The target is a KEOPS complex subunit from Fervidicoccus fontis, or possibly one domain of it: MKKLNENLFNIKADIQISLTNENLCKSIINSLVPDDLTSSPELQVKTYNLKTSILIQIVYKGINILTVRNTIEDYINSIETVINSIKGAKEKL

The starting binder is a nanobody, numbered sequentially along its chain rather than by an antibody scheme: QVQLVESGGALVQPGGSLRLSCAASGFTSTYPIARWYRQAPGKEREWVAGMFTSTGETSYEDSVKGRFTISRDDARNTVYLQMNSLKPEDTAVYYCNVQDYDDYWGQGTQVTVSS

This is the structural model for those sequences.
């Protein structure tokens, strides 16, 4: 039997997003799906905020590094959706 | 076992300076965010300053911008709040907050700014 079940990767990724609008920051942090959730034993994601900045911390211990890339893409897409939703609302005023 | 120990609170005159320290122990890894809060008698606890420890980005409540500086010494695993140009309205108990998956709080240290 091969011993391929052990973690090949031990990855920590920090993504900081700096904004100028506190309400936008709150809207983004409230919309992000995983918050203290364990989506799997291998992947943990936690988001933190300061007044106008967001830190997304991804901790991955597993064998498939593409999980990290896909997680980052999902977060970026979610943030873009919130920003576009807010822009649309402001334009109708 | 995680512990946060604040120190440096004192009685100072208006215009004075003070440095608060928050020594963190029992963490197995670096914590991503550190914050200072304060609570004056009869008021709600309010956020004062914060930093992302991984990137070094800082943020401040408007009334303390330019007067207070949050910083961290990685070697001592200690977070600081440098307070300059202190005013009577800065009088409060100051609390250190550190967060990873859990929130950790110190016991508080009293700062009194009075003539």
């Amino acid at each position: 039997m091969k011993k391929l079940n052990e973690n090949l990767f031990n990855i920590k990724a920090d993504i900081q997003i700096s904004l100028t609008n506190e309400n936008l920051c709150k809207s983004i942090i409230n919309s992000l799906v995983p918050d203290d959730l364990t989506s799997s034993p291998e992947l943990q994601v936690k988001t933190y905020n300061l007044k106008t900045s967001i830190l997304i911390q991804i901790v991955y211990k597993g064998i498939n590094i593409l999980t990290v890339r896909n997680t980052i893409e999902d977060y970026i897409n979610s943030i873009e959706t919130v920003i576009n939703s807010i822009k649309g609302a402001k334009e109708k005023l | 076992q995680v512990q946060l120990v604040e120190s440096g609170g004192a009685l100072v005159q208006p215009g004075g300076s003070l440095r608060l320290s928050c020594a963190a122990s029992g963490f197995t890894s670096t914590y991503p965010i550190a914050r200072w809060y304060r609570q004056a008698p009869g008021k709600e606890r309010e956020w004062v300053a914060g930093m992302f420890t991984s990137t070094g980005e800082t943020s401040y409540e408007d009334s303390v911008k330019g007067r207070f500086t949050i910083s961290r010494d990685d070697a001592r695993n200690t977070v600081y709040l440098q307070m300059n140009s202190l005013k009577p309205e800065d009088t409060a108990v100051y609390y250190c907050n550190v967060q990873d998956y859990d929130d950790y709080w110190g016991q508080g240290t009293q700062v009194t700014v009075s003539s």

The site lies mostly on the target's strands, around Gln16, Lys46 and Tyr48, and extends to a loop carrying Leu50, Lys51 and Thr52. The nanobody reaches it with all three CDRs and some framework residues. Structures and outcomes here are computed, not measured, with the effect of each replacement inferred from a model's assessment of the predicted interface. Each variant is built on and compared with the reference, the best design so far, which is initially the starting nanobody.

F52L, in CDR2, ranks worse. The binder's Phe52 lies against the target's Gln16, Tyr48, Asn49, Leu50, Ser53, Ile54 and Leu55. With leucine, the model cannot place the nanobody reliably. Leucine is still hydrophobic, but probably cannot cover this patch as a flat ring does.

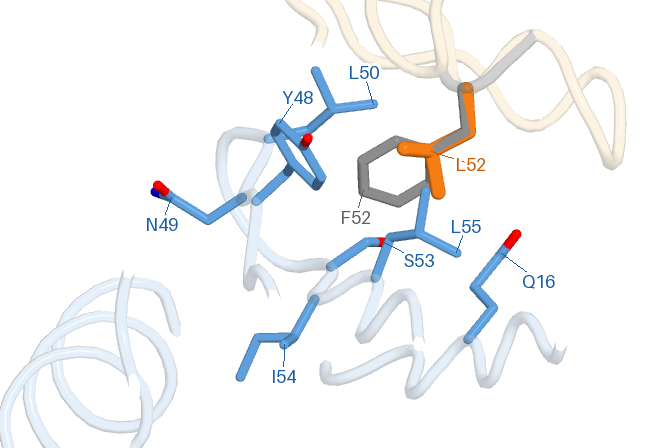
F52L laid onto the reference pose near Gln16, Tyr48 and Leu55, with the old side chain gray, the new one orange and target residues blue. Each close-up shows one of several predicted models, with close polar atoms joined by dashes; some don't hold up in repeat predictions, and the text doesn't count them.

G50D, also in CDR2, ranks worse. The binder's Gly50 only grazes the target's Leu50, and the aspartate variant has no dependable pose. A charged group may be hard to accommodate beside that nonpolar side chain.

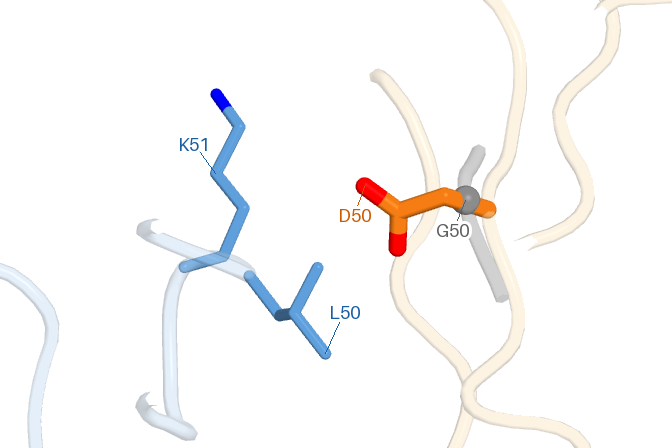
G50D with the target's Leu50 and Lys51.

With P32S in CDR1, the design ranks worse. Pro32 rests on the target's Tyr48, whereas serine leaves the docking uncertain. Proline offers a nonpolar ring and restrains its loop, and serine may cost both advantages.

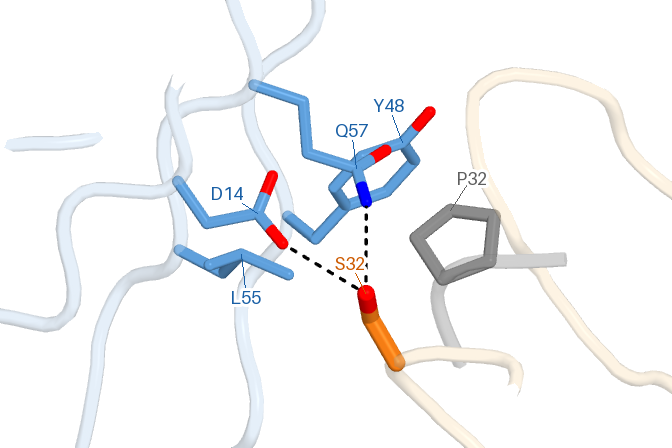
P32S with the target's Tyr48, Leu55 and Gln57.

F52K ranks worse. The broad packing of the binder's Phe52 gives way to an unresolved binding mode. Lysine has a long hydrocarbon stem, but it would bring a charge into a patch lined partly by the target's Leu50, Ile54 and Leu55.

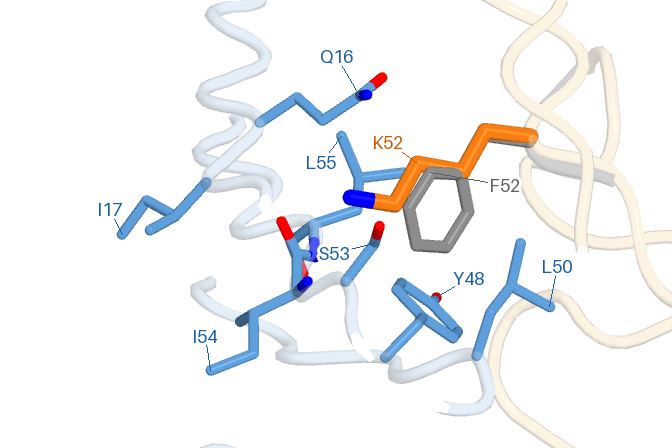
F52K laid onto the reference pose near the target's Gln16, Tyr48, Leu50 and Leu55.

P32I ranks worse as well. Isoleucine could in principle replace proline's nonpolar contact with the target's Tyr48, yet no reliable complex emerges. Taken with the serine result, this suggests that proline's shape or stiffness matters more than hydrophobicity alone.

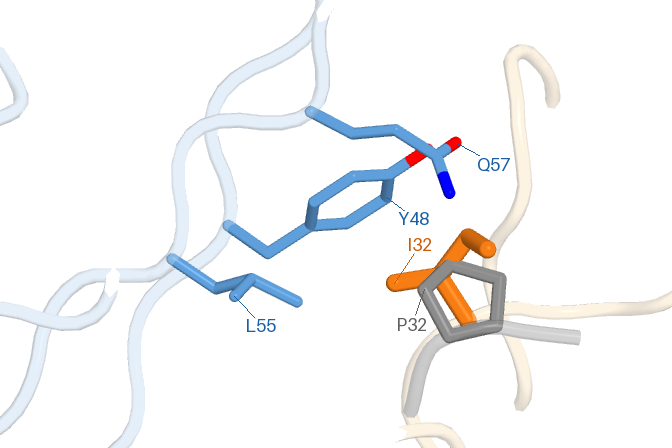
P32I with the target's Tyr48, Leu55 and Gln57.

In CDR3, Q99I ranks worse. Gln99 lies against the target's Tyr48, and with isoleucine the pose is too uncertain to read. A branched, nonpolar side chain may be a poor fit where the target's charged Lys46 is also nearby.

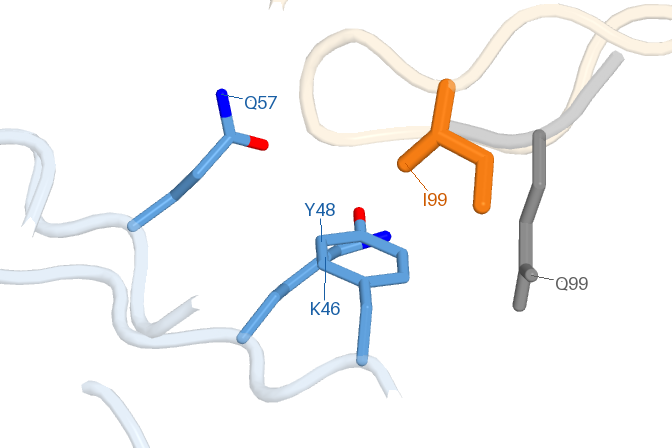
Q99I with the target's Lys46, Tyr48 and Gln57.

Y101F, in CDR3, ranks far better and becomes the reference. Tyr101 hydrogen-bonds to the target's Gln44 and leans on Lys46. Phenylalanine gives up that bond but packs against Gln44, Val45, Lys46, Gln57 and Val59, while the binder's Gln99 gains contact with Lys46. Without a hydroxyl that needs a polar partner, the ring seems free to settle more fully onto the strands.

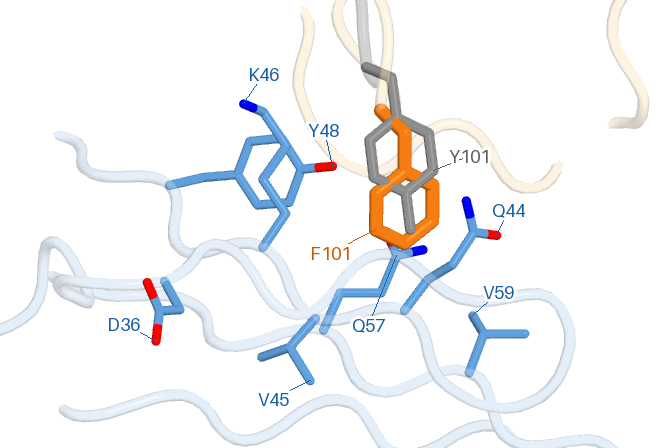
Y101F with the target's Gln44, Val45, Lys46, Gln57 and Val59.

G50M ranks far worse. Where the binder's glycine just brushes the target's Leu50, methionine yields no trustworthy pose. Since a nonpolar replacement fares badly as well as a charged one, lack of room is a plausible cause.

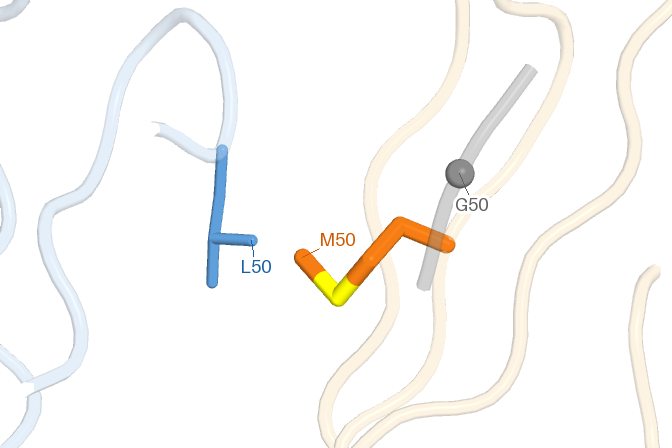
G50M with the target's Leu50.

Together, D100Q and F101E in CDR3 rank worse. Gln100 keeps the backbone hydrogen bond that Asp100 makes to the target's Tyr48. Glu101, however, only skims Lys46 despite its opposite charge, and the binder's Gln99 loses that lysine too. Losing the ring's broad packing is the likelier cause, though the replacements are not tested separately.

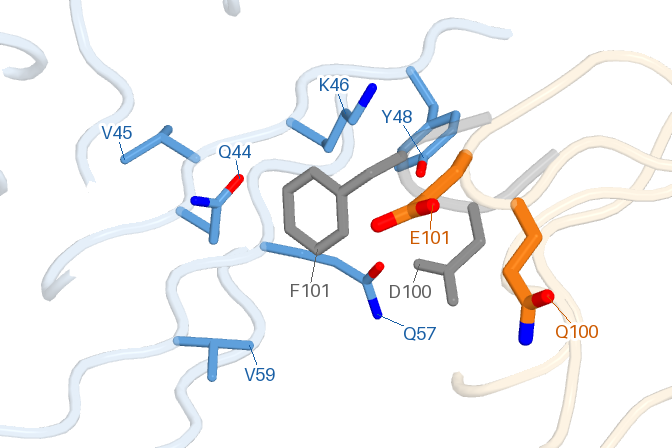
D100Q and F101E with the target's Gln44, Lys46, Tyr48 and Val59.

S59D, in CDR2, ranks better and is carried forward. Ser59 simply touches the target's Leu50. Aspartate packs against Leu50 and Lys51, and hydrogen-bonds to the backbone of Lys51 and Thr52 and to the Thr52 side chain. The binder's Tyr60 also gains a backbone hydrogen bond to Lys51, and its Glu57 now packs against Ser53. A carboxylate is a good acceptor for a loop's exposed donors, which may explain the gain.

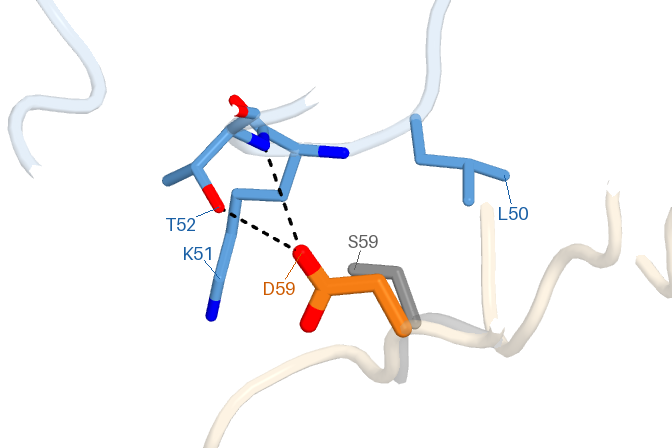
S59D with the target's Leu50, Lys51 and Thr52.

With I33K in CDR1, the design ranks far worse. Ile33 sits against the target's Tyr48 and Leu50, and the lysine variant has no settled placement. Putting a charge between an aromatic ring and a leucine probably spoils a nonpolar contact.

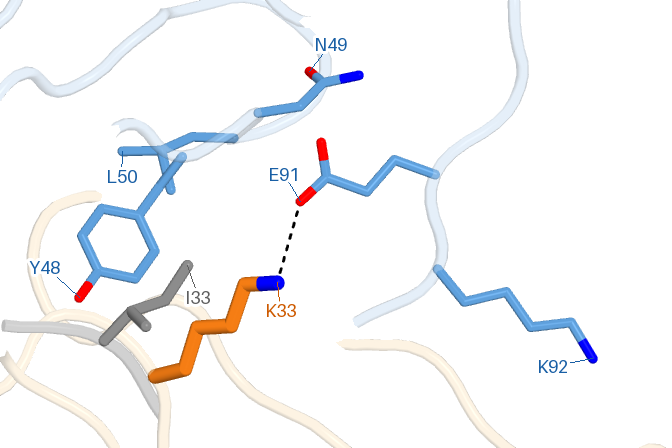
I33K with the target's Tyr48, Asn49 and Leu50.

The pair P32N and F101W ranks far worse. Asn32 keeps proline's contact with the target's Tyr48 and adds hydrogen bonds to Tyr48 and Gln57. Trp101 covers much the same surface as phenylalanine, touching Gln57 instead of Thr38, while the binder's Gln99 loses Lys46. These contacts do not explain so large a drop, and neither replacement can be singled out.

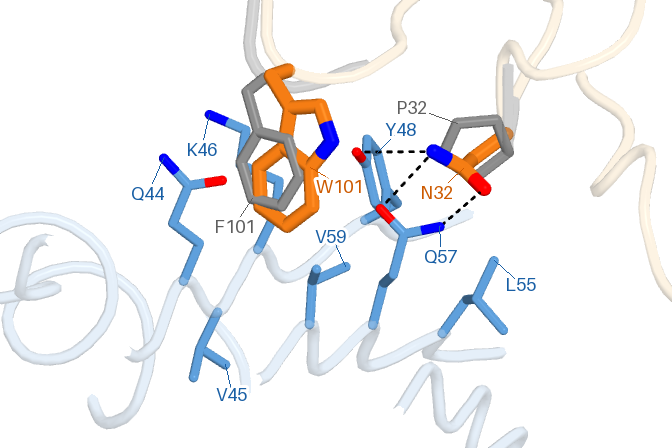
P32N and F101W with the target's Lys46, Tyr48, Gln57 and Val59.

F52V ranks far worse. No credible pose remains once the binder's phenylalanine is shortened to valine, which is probably too small to span the target's surface from Gln16 to Tyr48.

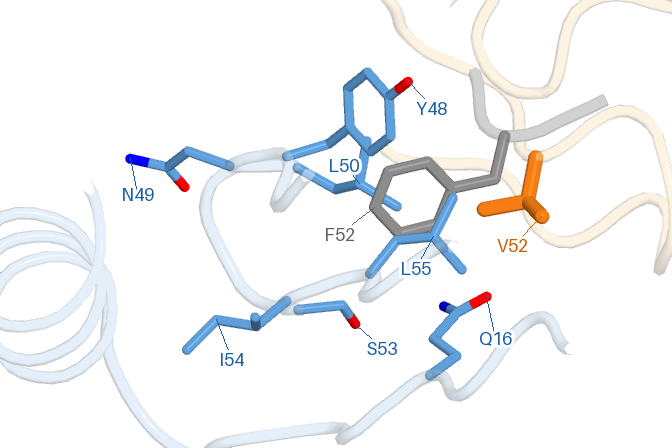
F52V with the target's Gln16, Tyr48, Leu50 and Leu55.

T58I in CDR2 and Q99E in CDR3 together rank better, and both join the reference. Position 58 hardly reaches the target's Leu50 before or after. Glu99 stays on Tyr48 and turns glutamine's packing against Lys46 into a salt bridge. The binder's Asp100 gains a hydrogen bond to Gln57, Phe101 takes over its backbone bond to Tyr48, and Asp59 loses its bond to the Thr52 backbone. The charge pair is an appealing explanation, but no variant separates it from T58I.

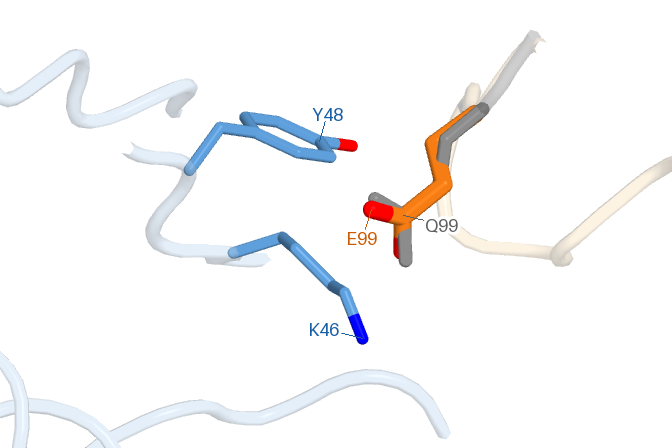
Q99E with the target's Lys46 and Tyr48.

D59A ranks about the same, so aspartate stays. In the current reference, Asp59 packs against the target's Leu50 and Lys51 without its earlier hydrogen bonds. Alanine makes only glancing contact with these residues, and the binder's Glu57 loses Leu50. Whatever aspartate contributed before, it appears dispensable in this background.

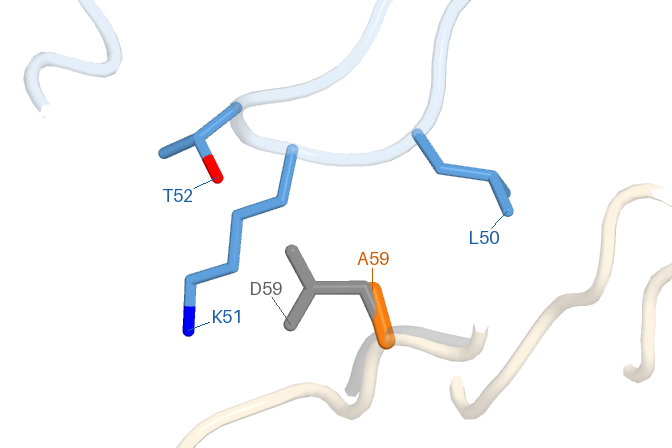
D59A with the target's Leu50, Lys51 and Thr52.

F52I ranks worse. Isoleucine retains the target's Gln16, Leu50 and Leu55 but lets go of Tyr48, Asn49, Ser53 and Ile54. The binder's Ser54 loses its hydrogen bond to Asp14, Pro32 loses Gln57, and Glu57 loses Leu50. New hydrogen bonds from the binder's Arg35 to the Asn49 backbone and from Asp59 to Thr52 apparently do not compensate. As with the other replacements here, the ring's breadth seems to be what is missing.

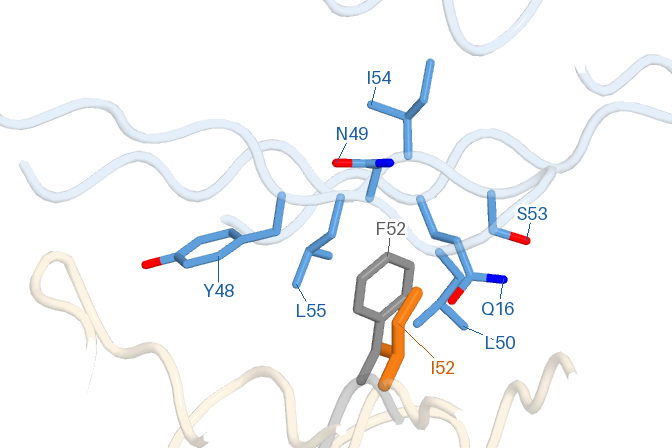
F52I with the target's Gln16, Tyr48, Leu50 and Leu55.

G50S ranks far worse. Serine makes no consistent contact with the target, where glycine grazed Leu50, and the nanobody shifts. Its Phe52 loses the target's Gln16 and Tyr48, and Pro32 trades Gln57 for Leu55, while Ser54 and Glu57 find hydrogen bonds to Gln16 and Thr52, respectively. Even a small side chain seems to disturb the fit, whether through crowding or by altering the backbone.

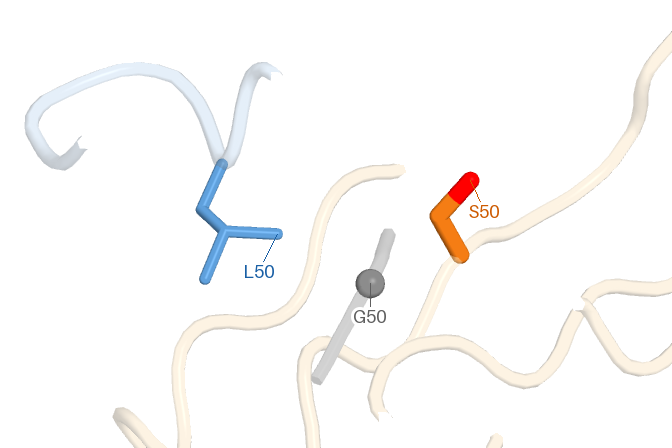
G50S with the target's Leu50.

The best design overall carries T58I, S59D, Q99E and Y101F. It ranks far better than the start, and its predicted interface is moderately confident: QVQLVESGGALVQPGGSLRLSCAASGFTSTYPIARWYRQAPGKEREWVAGMFTSTGEIDYEDSVKGRFTISRDDARNTVYLQMNSLKPEDTAVYYCNVEDFDDYWGQGTQVTVSS

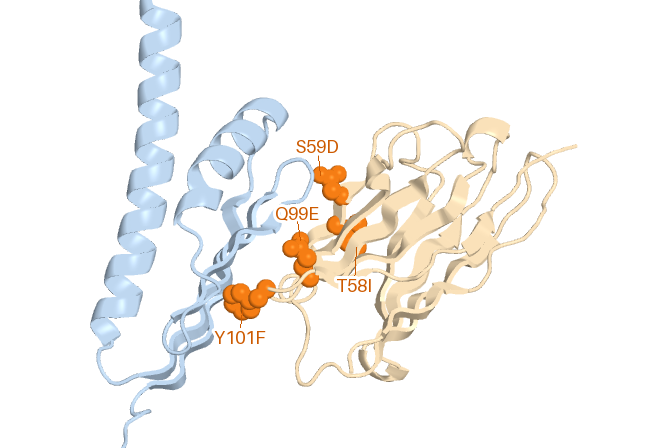
The final complex, with the target pale blue, the binder pale orange and side chains that differ from the start as orange spheres.

For this target, the predictions favor a phenylalanine on each side of the site. The binder's Phe52 covers the patch around the target's Gln16, Tyr48 and Leu55, and its Phe101 lies across Val45, Lys46 and Val59. The target's Tyr48 is best met by the binder's Pro32 and a nonpolar Ile33, and binder position 50 is best left as glycine.

Polar contacts surround this packing. Glu99 pairs with the target's Lys46, though its benefit is seen only alongside Ile58, and aspartate at 59 helps at first but later proves replaceable by alanine. The binder's Ser54, Thr55 and Glu57 hydrogen-bond to the target's Asp14, Gln16 and Ser53, and its framework Trp47 and Asp62 meet Lys51, but none of these positions is varied.

The predictions argue against aliphatic or charged side chains at binder position 52, any side chain at 50, lysine at 33, isoleucine at 99, replacing Pro32, and restoring the hydroxyl at 101. Extra hydrogen bonds are not expected to improve binding when they come at the cost of the aromatic packing.